The target is a HalOD1 output domain-containing protein from an unclassified Halobaculum, and the sequence here may be just one domain of it. The site is a patch of helices and loops, with both charged side chains and nonpolar surface, and the binder is an antibody Fv.

Target sequence: MSQDATVVRTAGDDACRAVIDAVAAARGVRPIDLDTPLYEAVDPDALRALFPADGRPSATTVEFAWTDCLVTVADGGRVTVTRTGSR

Starting design: VH: QVQLQESGPGLVKPSETLSLTCTVSGGFKSNSLWSWIRQPPGKGLEWIGYISGNGNAKYNPSLKSRVTISVDTAKNQFSLNLNSVTAADTAVYYCAREPGDFDDSGHYIIKIDVWGQGTPVTVSS VL: DIVMTQSPLSLPVTPGEPASMSCRSSQSLLYDGGYTYLDWYLQKPGQSPQLLIYLDSNRFSGVSDRFSGSGSGTNFTLKISRVEAEDVGVYYCMQGLPSPTTFGPGTKVDIK

Structure prediction before any mutation:
């Protein structure tokens, strides 16, 4: 059974922070209370390199699972999170 | 406008379970964090934990082995169960809301902006 | 756990005068270069706590501009520019960074 808690954020000055905040919102916890660190799901340096703070348009899309969430980063830093069950 | 009201017995015997319910009126957002906080007589505030409308809870580690917070979104309620109480659990118990908002830059905002009136609980034989 | 301390624990005040109180945390409350997760709450006699200041320096809606918060890292100050009789009560600082959320012991403000 999936949770229909889709969250959309635009990466501001840090794509990793945008992902963390979006996943926390989707899960209904404070960001600091996420139990699993981001680096277990994706390389944070790679994510920042693909979506730098200058907001350049990009055709690149990155999709990964983190906790029970599916995270998509696209469109130069647009973060979409859907809370779903694991496969 | 959100309002919170605690309900439950005011007297609980030692070793038994304290059970309280908070009824929420004026909006029950699933992303808000619904908290329990207590205040022993003449003392300060102790955070017990929170639950979201999604059912995710976090607890104070000092109470984690004895506490459960649950949510019933259909009834706009969330509840506290504290097992194996002692006199040290005598307090006024508050329910409270943390909105779970983010600002325009995407940064999380922490605030506890709505509190219930509090319900006194005495643990005594 | 982050330990919060407050001073003074008792603060007698005179209406019309300024007042100031301090809060300290055992760790920095600045999260990842962003915000400082320090709130101030007032508990008036016989009432529930009410939010005054969140994220170090932001006044909550409806709070008088006589109240201001400031701080850095581990040291925080709440100021009242001109004390009024309705300001009596216990002022608590709170950190919301990691769980568990913790409160200071309170500063009790009374009219002299």
């Amino acid at each position: 059974m999936s949770q229909d808690a889709t969250v959309v954020r635009t990466a501001g000055d840090d794509a990793c922070r945008a992902v963390i905040d979006a996943v926390a919102a989707a899960r209904g916890v404070r960001p600091i209370d996420l139990d699993t660190p981001l680096y277990e799901a994706v390389d944070p340096d790679a994510l920042r390199a693909l979506f730098p703070a200058d907001g350049r348009p990009s055709a690149t899309t990155v999709e990964f699972a983190w906790t029970d969430c599916l995270v998509t980063v696209a469109d130069g830093g647009r973060v979409t999170v859907t809370r779903t069950g694991s496969r | 406008q959100v309002q919170l009201q605690e309900s439950g017995p005011g007297l609980v015997k030692p070793s038994e379970t304290l059970s309280l319910t908070c009824t929420v009126s004026g909006g029950f957002k699933s992303n808000s964090l619904w908290s329990w906080i207590r205040q022993p007589p003449g003392k300060g505030l102790e955070w017990i934990g929170y639950i979201s409308g999604n059912g995710n809870a976090k607890y104070n580690p000092s109470l984690k082995s004895r506490v459960t917070i649950s949510v019933d979104t259909a009834k706009n309620q969330f509840s506290l169960n504290l097992n194996s109480v002692t006199a040290a659990d005598t307090a006024v118990y508050y329910c409270a809301r943390e909105p779970g908002d983010f600002d325009d830059s995407g940064h999380y905002i922490i605030k506890i902006d709505v509190w219930g009136q509090g319900t006194p609980v005495t643990v005594s034989s | 756990d982050i330990v919060m301390t407050q001073s003074p624990l008792s603060l007698p005040v005179t209406p019309g005068e300024p007042a100031s109180m301090s809060c300290r945390s055992s760790q920095s409350l600045l999260y990842d270069g962003g915000y400082t997760y320090l709130d101030w709450y007032l508990q008036k006699p016989g009432q529930s706590p009410q939010l005054l200041i969140y994220l170090d320096s932001n006044r909550f809606s409806g709070v008088s501009d006589r109240f201001s918060g400031s701080g850095s890292g581990t040291n925080f100050t709440l100021k009242i520019s001109r004390v009024e009789a309705e300001d009596v009560g216990v002022y608590y600082c709170m950190q919301g960074l990691p769980s568990p959320t913790t409160f200071g012991p309170g500063t009790k403000v009374d009219i002299k």

Numbering runs sequentially along each chain, and binder residues are marked heavy or light. Nothing here is measured in a lab: the structures are computed, and every effect is judged from a model's rating of the interface.

At the start, heavy CDR-H2 lies along target A26 to D35, while CDR-H3 reaches target R9, R17, D21, A25, R30 and P31. The light chain meets target R17, R30, I32 and D33. This design is the first running best.

Problem: What happens with heavy I110Y in CDR-H3 and light T101D in CDR-L3?

Solution: Predicted binding is improved, and this variant becomes the running best. Heavy Y110 packs against target R30, as the isoleucine did, and light D101 turns a hydrogen bond to R30 into a salt bridge. Heavy L33 also settles against that arginine, although heavy Y50 loses some contacts. An aromatic face and a negative charge both suit arginine, so either mutation could be responsible.

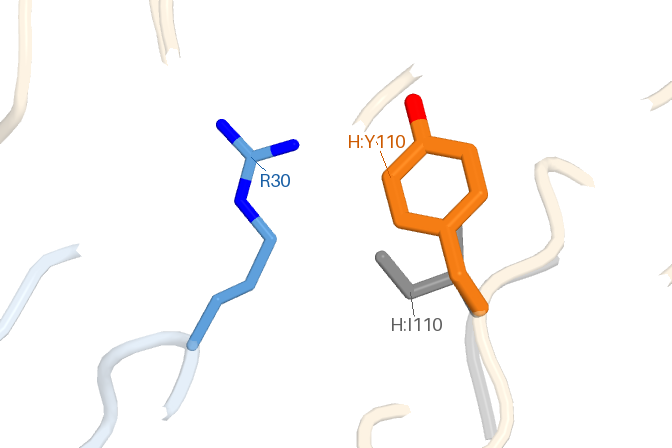
Heavy I110Y beside target R30, with the old side chain in gray, the new one in orange and the target in blue. Each close-up shows one of several predicted models, with close polar atoms joined by dashes; only those that persist from model to model count as bonds in the text.

Problem: How does the design respond to heavy L33W in CDR-H1, heavy K58R in CDR-H2 and light P98Y in CDR-L3?

Solution: Predicted affinity is far lower, and the model cannot place the antibody with confidence. Heavy L33, heavy K58 and light P98 had rested against target R30, D33 and I32, respectively. All three replacements are larger, so crowding is plausible.

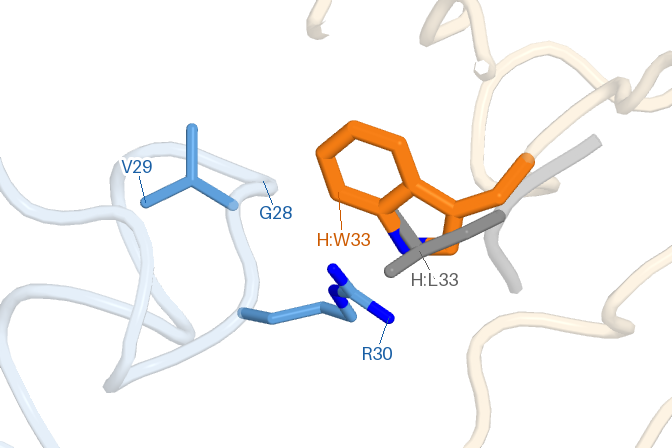
Heavy L33W with target G28, V29 and R30.

Problem: What do heavy F102L and Y108L, both in CDR-H3, do?

Solution: They are predicted to strengthen binding, and both are carried forward. Heavy L102 gives up the phenylalanine's packing on target D21 and A25 and only grazes R9. Heavy L108 keeps the contact with target P31, adds packing on D21, and hydrogen bonds through its backbone to R17 and D21. Heavy H107 gains a hydrogen bond to target D13, and heavy Y50 recovers its lost contacts. Shedding two rings may let the loop sit closer.

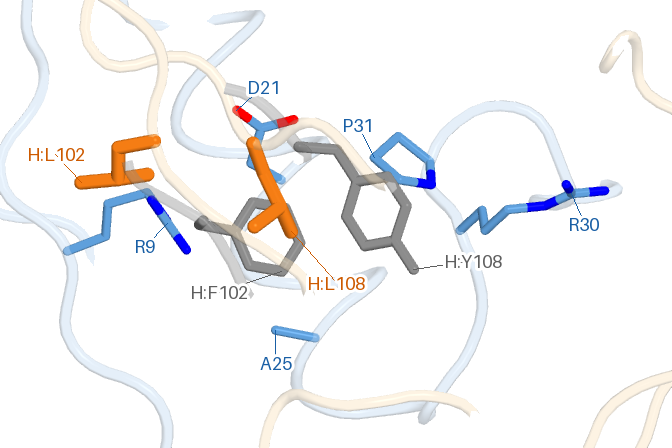
Heavy Y108L and F102L with target R9, D21, A25, R30 and P31.

Problem: What follows from heavy Y50S in CDR-H2, with heavy S105N and G106K in CDR-H3?

Solution: The predicted effect is strongly negative, with no reliable pose. Heavy Y50 had packed against target V29, R30 and D33, hydrogen bonding to D33 and the R30 backbone. Serine is too short to span all that. The other two positions made only glancing contact, though replacing a glycine could also disturb the loop.

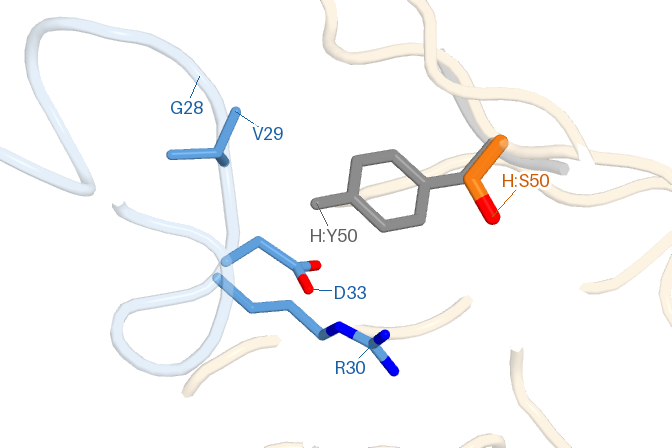
Heavy Y50S laid onto the earlier design's pose, with target G28, V29, R30 and D33.

Problem: And what about arginines, in heavy Y50R and S105R?

Solution: This variant is a much poorer predicted binder, again without a trustworthy pose. Arginine at heavy 50 has reach but lacks the ring, and it brings positive charge near target R30. Both tyrosine replacements suggest that the ring matters, but heavy 105, at the fringe near target D13, changes in both variants too.

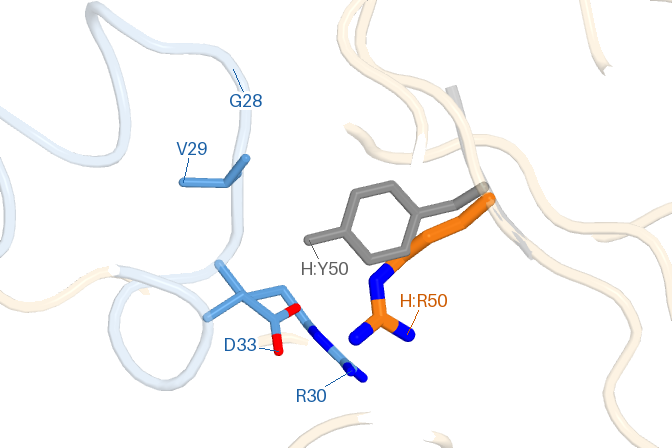
Heavy Y50R laid onto the earlier design's pose, with target G28, V29, R30 and D33.

Problem: How do heavy N54D in CDR-H2 and heavy Y110W in CDR-H3 fare?

Solution: Predicted binding is sharply reduced, and no dependable complex emerges. Heavy N54 had only brushed target A26, R27, G28 and R83, while heavy Y110 packed against R30 and P31. Tryptophan may be too bulky there, or aspartate may sit badly near the target's backbone carbonyls.

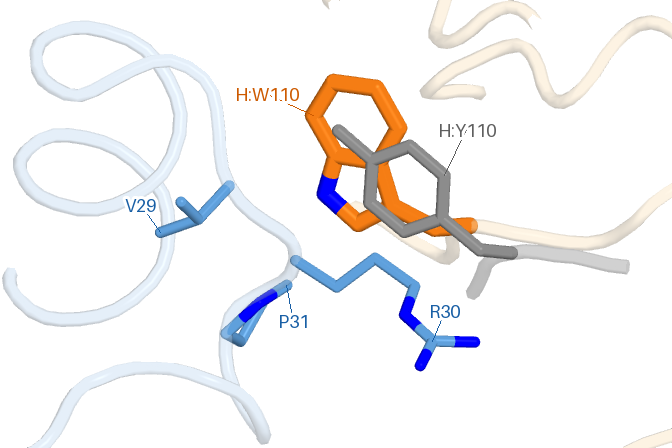
Heavy Y110W with target V29, R30 and P31.

Problem: What is the effect of two aspartates, heavy N56D in CDR-H2 and heavy L108D in CDR-H3?

Solution: They are predicted to weaken binding greatly, leaving the pose uncertain. Heavy N56 had hydrogen bonded to the backbone of target R27, and aspartate cannot act as a donor in such a bond. Heavy D108 would put a negative charge where leucine packed against target P31 and the acidic D21.

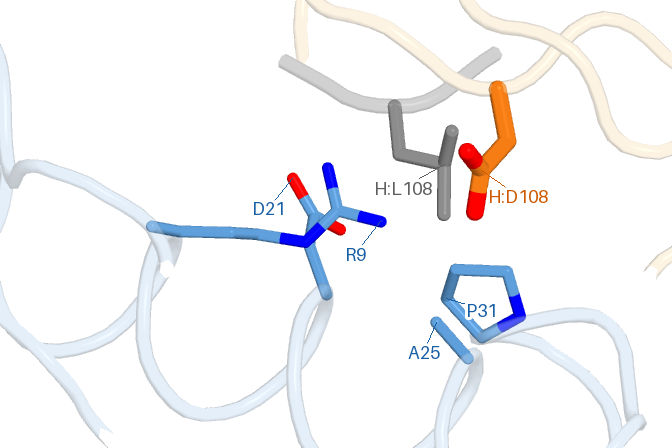
Heavy L108D with target R9, D21, A25 and P31.

Problem: What comes of heavy S52Q in CDR-H2 together with light D101W in CDR-L3?

Solution: Predicted affinity is much lower, and the model finds no convincing placement. Heavy S52 had sat against target G28, where a longer side chain may not fit. Tryptophan at light 101 adds bulk and cannot keep the salt bridge to target R30.

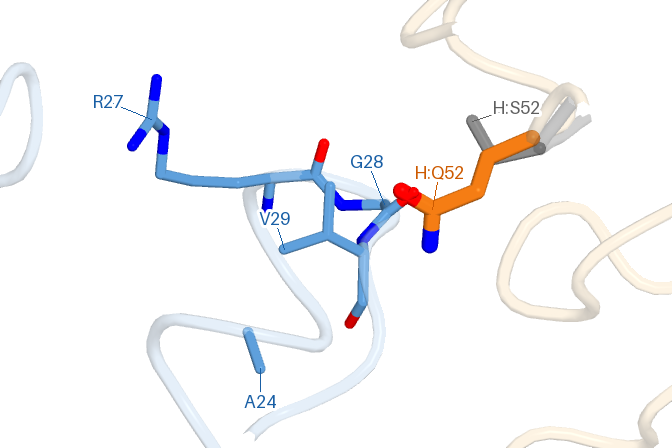
Heavy S52Q laid onto the earlier design's pose, with target A24, R27, G28 and V29.

Problem: Where do heavy L102Y and L108K take the design?

Solution: The predicted effect is large and negative, with no credible pose. Lysine at heavy 108 might seem a partner for target D21, but it replaces leucine's packing there and puts positive charge near target R17. Heavy Y102 also returns a ring to a position that had only skimmed target R9. Either could unseat CDR-H3.

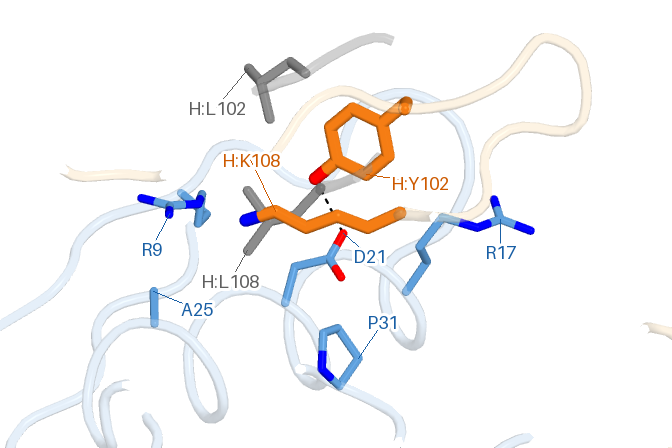
Heavy L108K and L102Y with target R9, R17, D21, A25 and P31.

Problem: What happens with heavy N54Y in CDR-H2 and light Y31L in CDR-L1?

Solution: Predicted binding is greatly reduced. Heavy Y54 reaches target D4, packing and hydrogen bonding there, and light L31 keeps the contact with target I32. Elsewhere, heavy L108 gains packing on target A25, but it and light D32 lose polar contacts with R17. Those losses may contribute, though the contacts do not fully explain so large a drop.

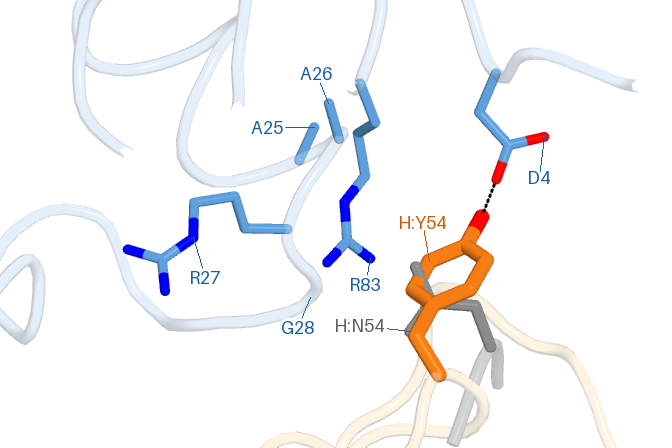
Heavy N54Y with target D4, A25, A26, R27, G28 and R83.

Problem: How about two serines, heavy N56S in CDR-H2 and light G96S in CDR-L3?

Solution: This variant is a better predicted binder and takes over as the running best. Heavy S56 keeps the hydrogen bond to the backbone of target R27 and adds packing on G28. A short, neutral donor seems to suit this turn. Light S96, like the glycine, only brushes target R30 and I32, but it may still contribute.

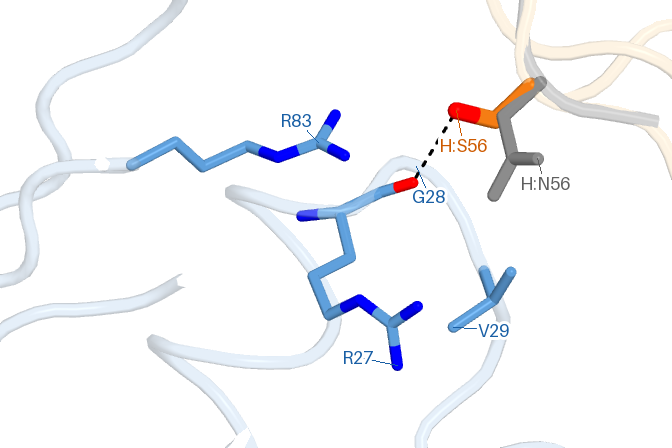
Heavy N56S with target R27, G28, V29 and R83.

Problem: What do heavy S105P and L108N do in CDR-H3?

Solution: Predicted affinity is far lower, and the pose is unresolved. Asparagine is close to leucine in size but polar, so it probably packs less well against target D21 and P31. Proline at heavy 105, where serine had grazed target D13, could also bend the loop out of position.

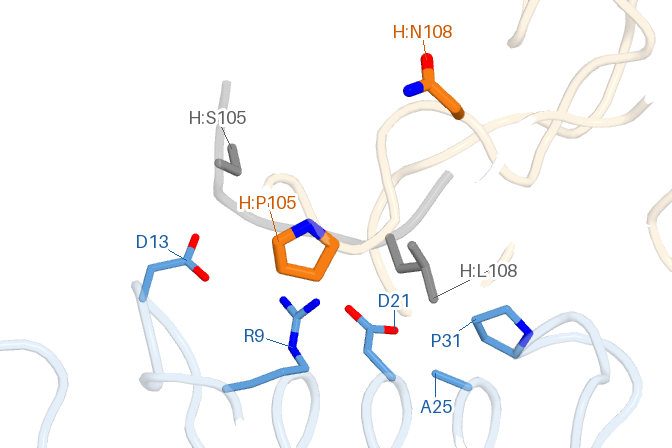
Heavy L108N and S105P laid onto the earlier design's pose, with target R9, D13, D21, A25 and P31.

Problem: What if heavy L108Y and light D101T restore two starting residues?

Solution: The pair is predicted to weaken binding substantially. Heavy Y108 packs widely, on target D21, A25, R30 and P31, but loses the backbone hydrogen bond to R17. Light T101 trades the salt bridge to target R30 for a hydrogen bond. Light Y31 and L97 leave target I32, and heavy N54 replaces heavy S56 in bonding to the R27 backbone. The interface appears to shift, and the ring's extra packing does not compensate.

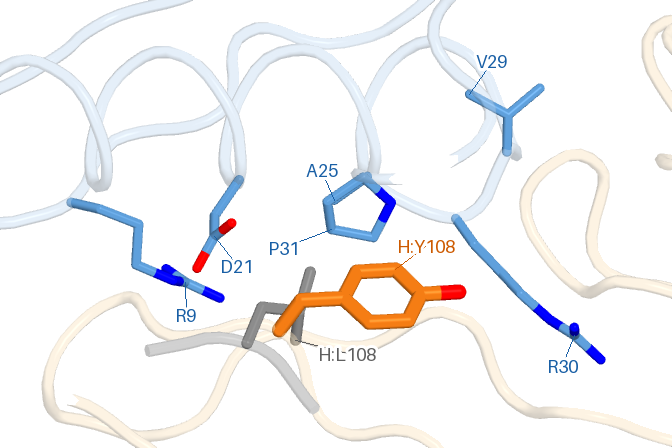
Heavy L108Y with target R9, D21, A25, V29, R30 and P31.

Problem: How does the design take heavy Y110T and light S96G?

Solution: The predicted effect is strongly negative, and the antibody has no well-defined placement. Threonine probably covers too little of target R30 and P31, where heavy Y110 had packed. Light 96 made little contact, and earlier designs docked with glycine there, so suspicion falls mainly on the heavy mutation.

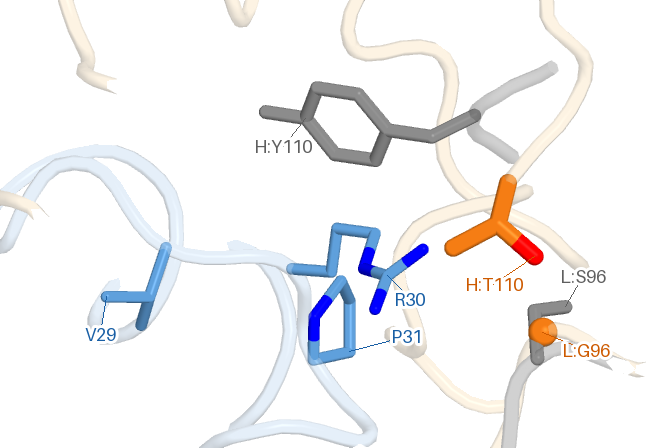
Heavy Y110T and light S96G laid onto the earlier design's pose, with target V29, R30 and P31.

Problem: What results from light P98E and D101S, both in CDR-L3?

Solution: This variant is a far poorer predicted binder. Neither new residue keeps a steady contact, so the proline's packing on target I32 and the salt bridge to R30 both disappear. Light L97 also leaves target I32, and heavy L108 loses its bond to R17. Glutamate is a poor match for isoleucine, and serine has no charge to offer arginine, so both mutations may cost something.

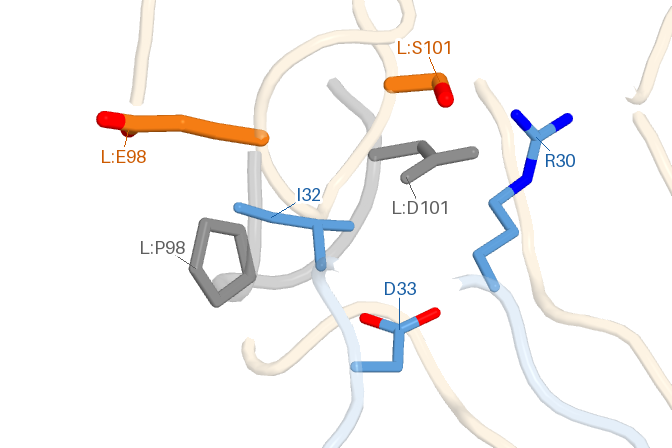
Light D101S and P98E with target R30, I32 and D33.

Problem: What happens with heavy N54I in CDR-H2, light L29V in CDR-L1 and light L97V in CDR-L3?

Solution: Predicted binding is improved, and all three are kept. Heavy I54 exchanges a hydrogen bond to the backbone of target A26 for packing on R27 and G28, where a compact nonpolar side chain may fit well. Light V97 still packs on target I32, light 29 has no steady contact before or after, and heavy K58 gains packing on target D33. The credit cannot be assigned to one mutation.

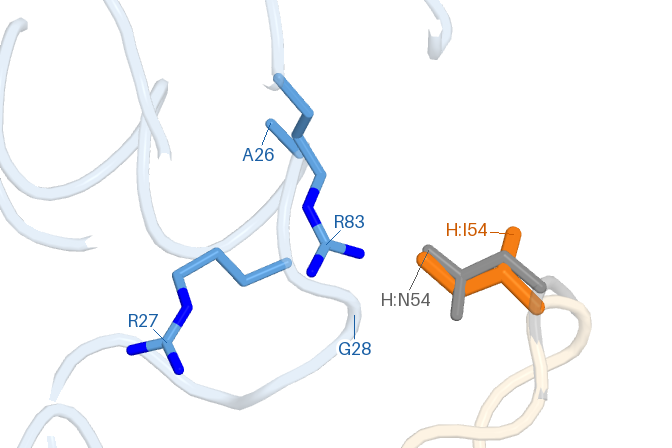
Heavy N54I with target A26, R27, G28 and R83.

That variant is the overall best, a far better predicted binder than the start, although its modelled interface is only moderately confident. It carries heavy N54I, N56S, F102L, Y108L and I110Y, and light L29V, G96S, L97V and T101D.

Final design: VH: QVQLQESGPGLVKPSETLSLTCTVSGGFKSNSLWSWIRQPPGKGLEWIGYISGIGSAKYNPSLKSRVTISVDTAKNQFSLNLNSVTAADTAVYYCAREPGDLDDSGHLIYKIDVWGQGTPVTVSS VL: DIVMTQSPLSLPVTPGEPASMSCRSSQSVLYDGGYTYLDWYLQKPGQSPQLLIYLDSNRFSGVSDRFSGSGSGTNFTLKISRVEAEDVGVYYCMQSVPSPDTFGPGTKVDIK

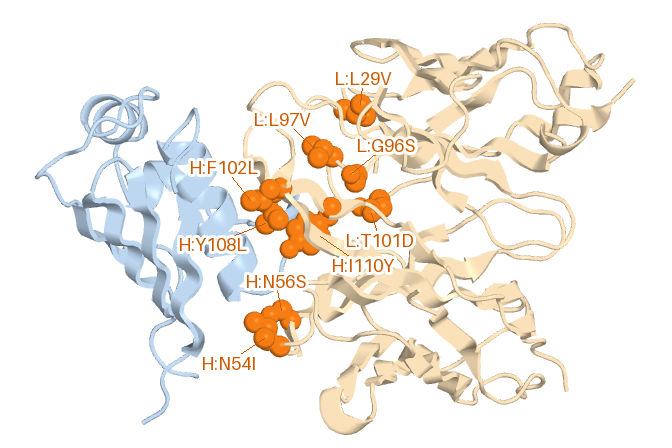
The whole final complex, with the target pale blue, the binder pale orange and side chains that differ from the start as orange spheres.

Every variant changes several residues, so the lessons for single positions are inferences. The predictions favor surrounding target R30 with acids at heavy E98 and light D101, and with packing from heavy L33, Y50 and Y110. Heavy Y50 also hydrogen bonds to target D33. At the target's R27 and G28 turn, they favor serines at heavy 52 and 56 beside a nonpolar heavy I54. Target D21 and P31 seem best served by leucine at heavy 108, with heavy H107 meeting target D13 and R17. Target I32 takes nonpolar cover from light Y31, Y37 and V97.

The predictions argue against replacing either heavy tyrosine at 50 or 110, removing the charge at light 101, or putting a polar, charged or aromatic residue at heavy 108. They also discourage aspartates at heavy 54 and 56, and extra bulk at close contacts such as heavy 33 and 52.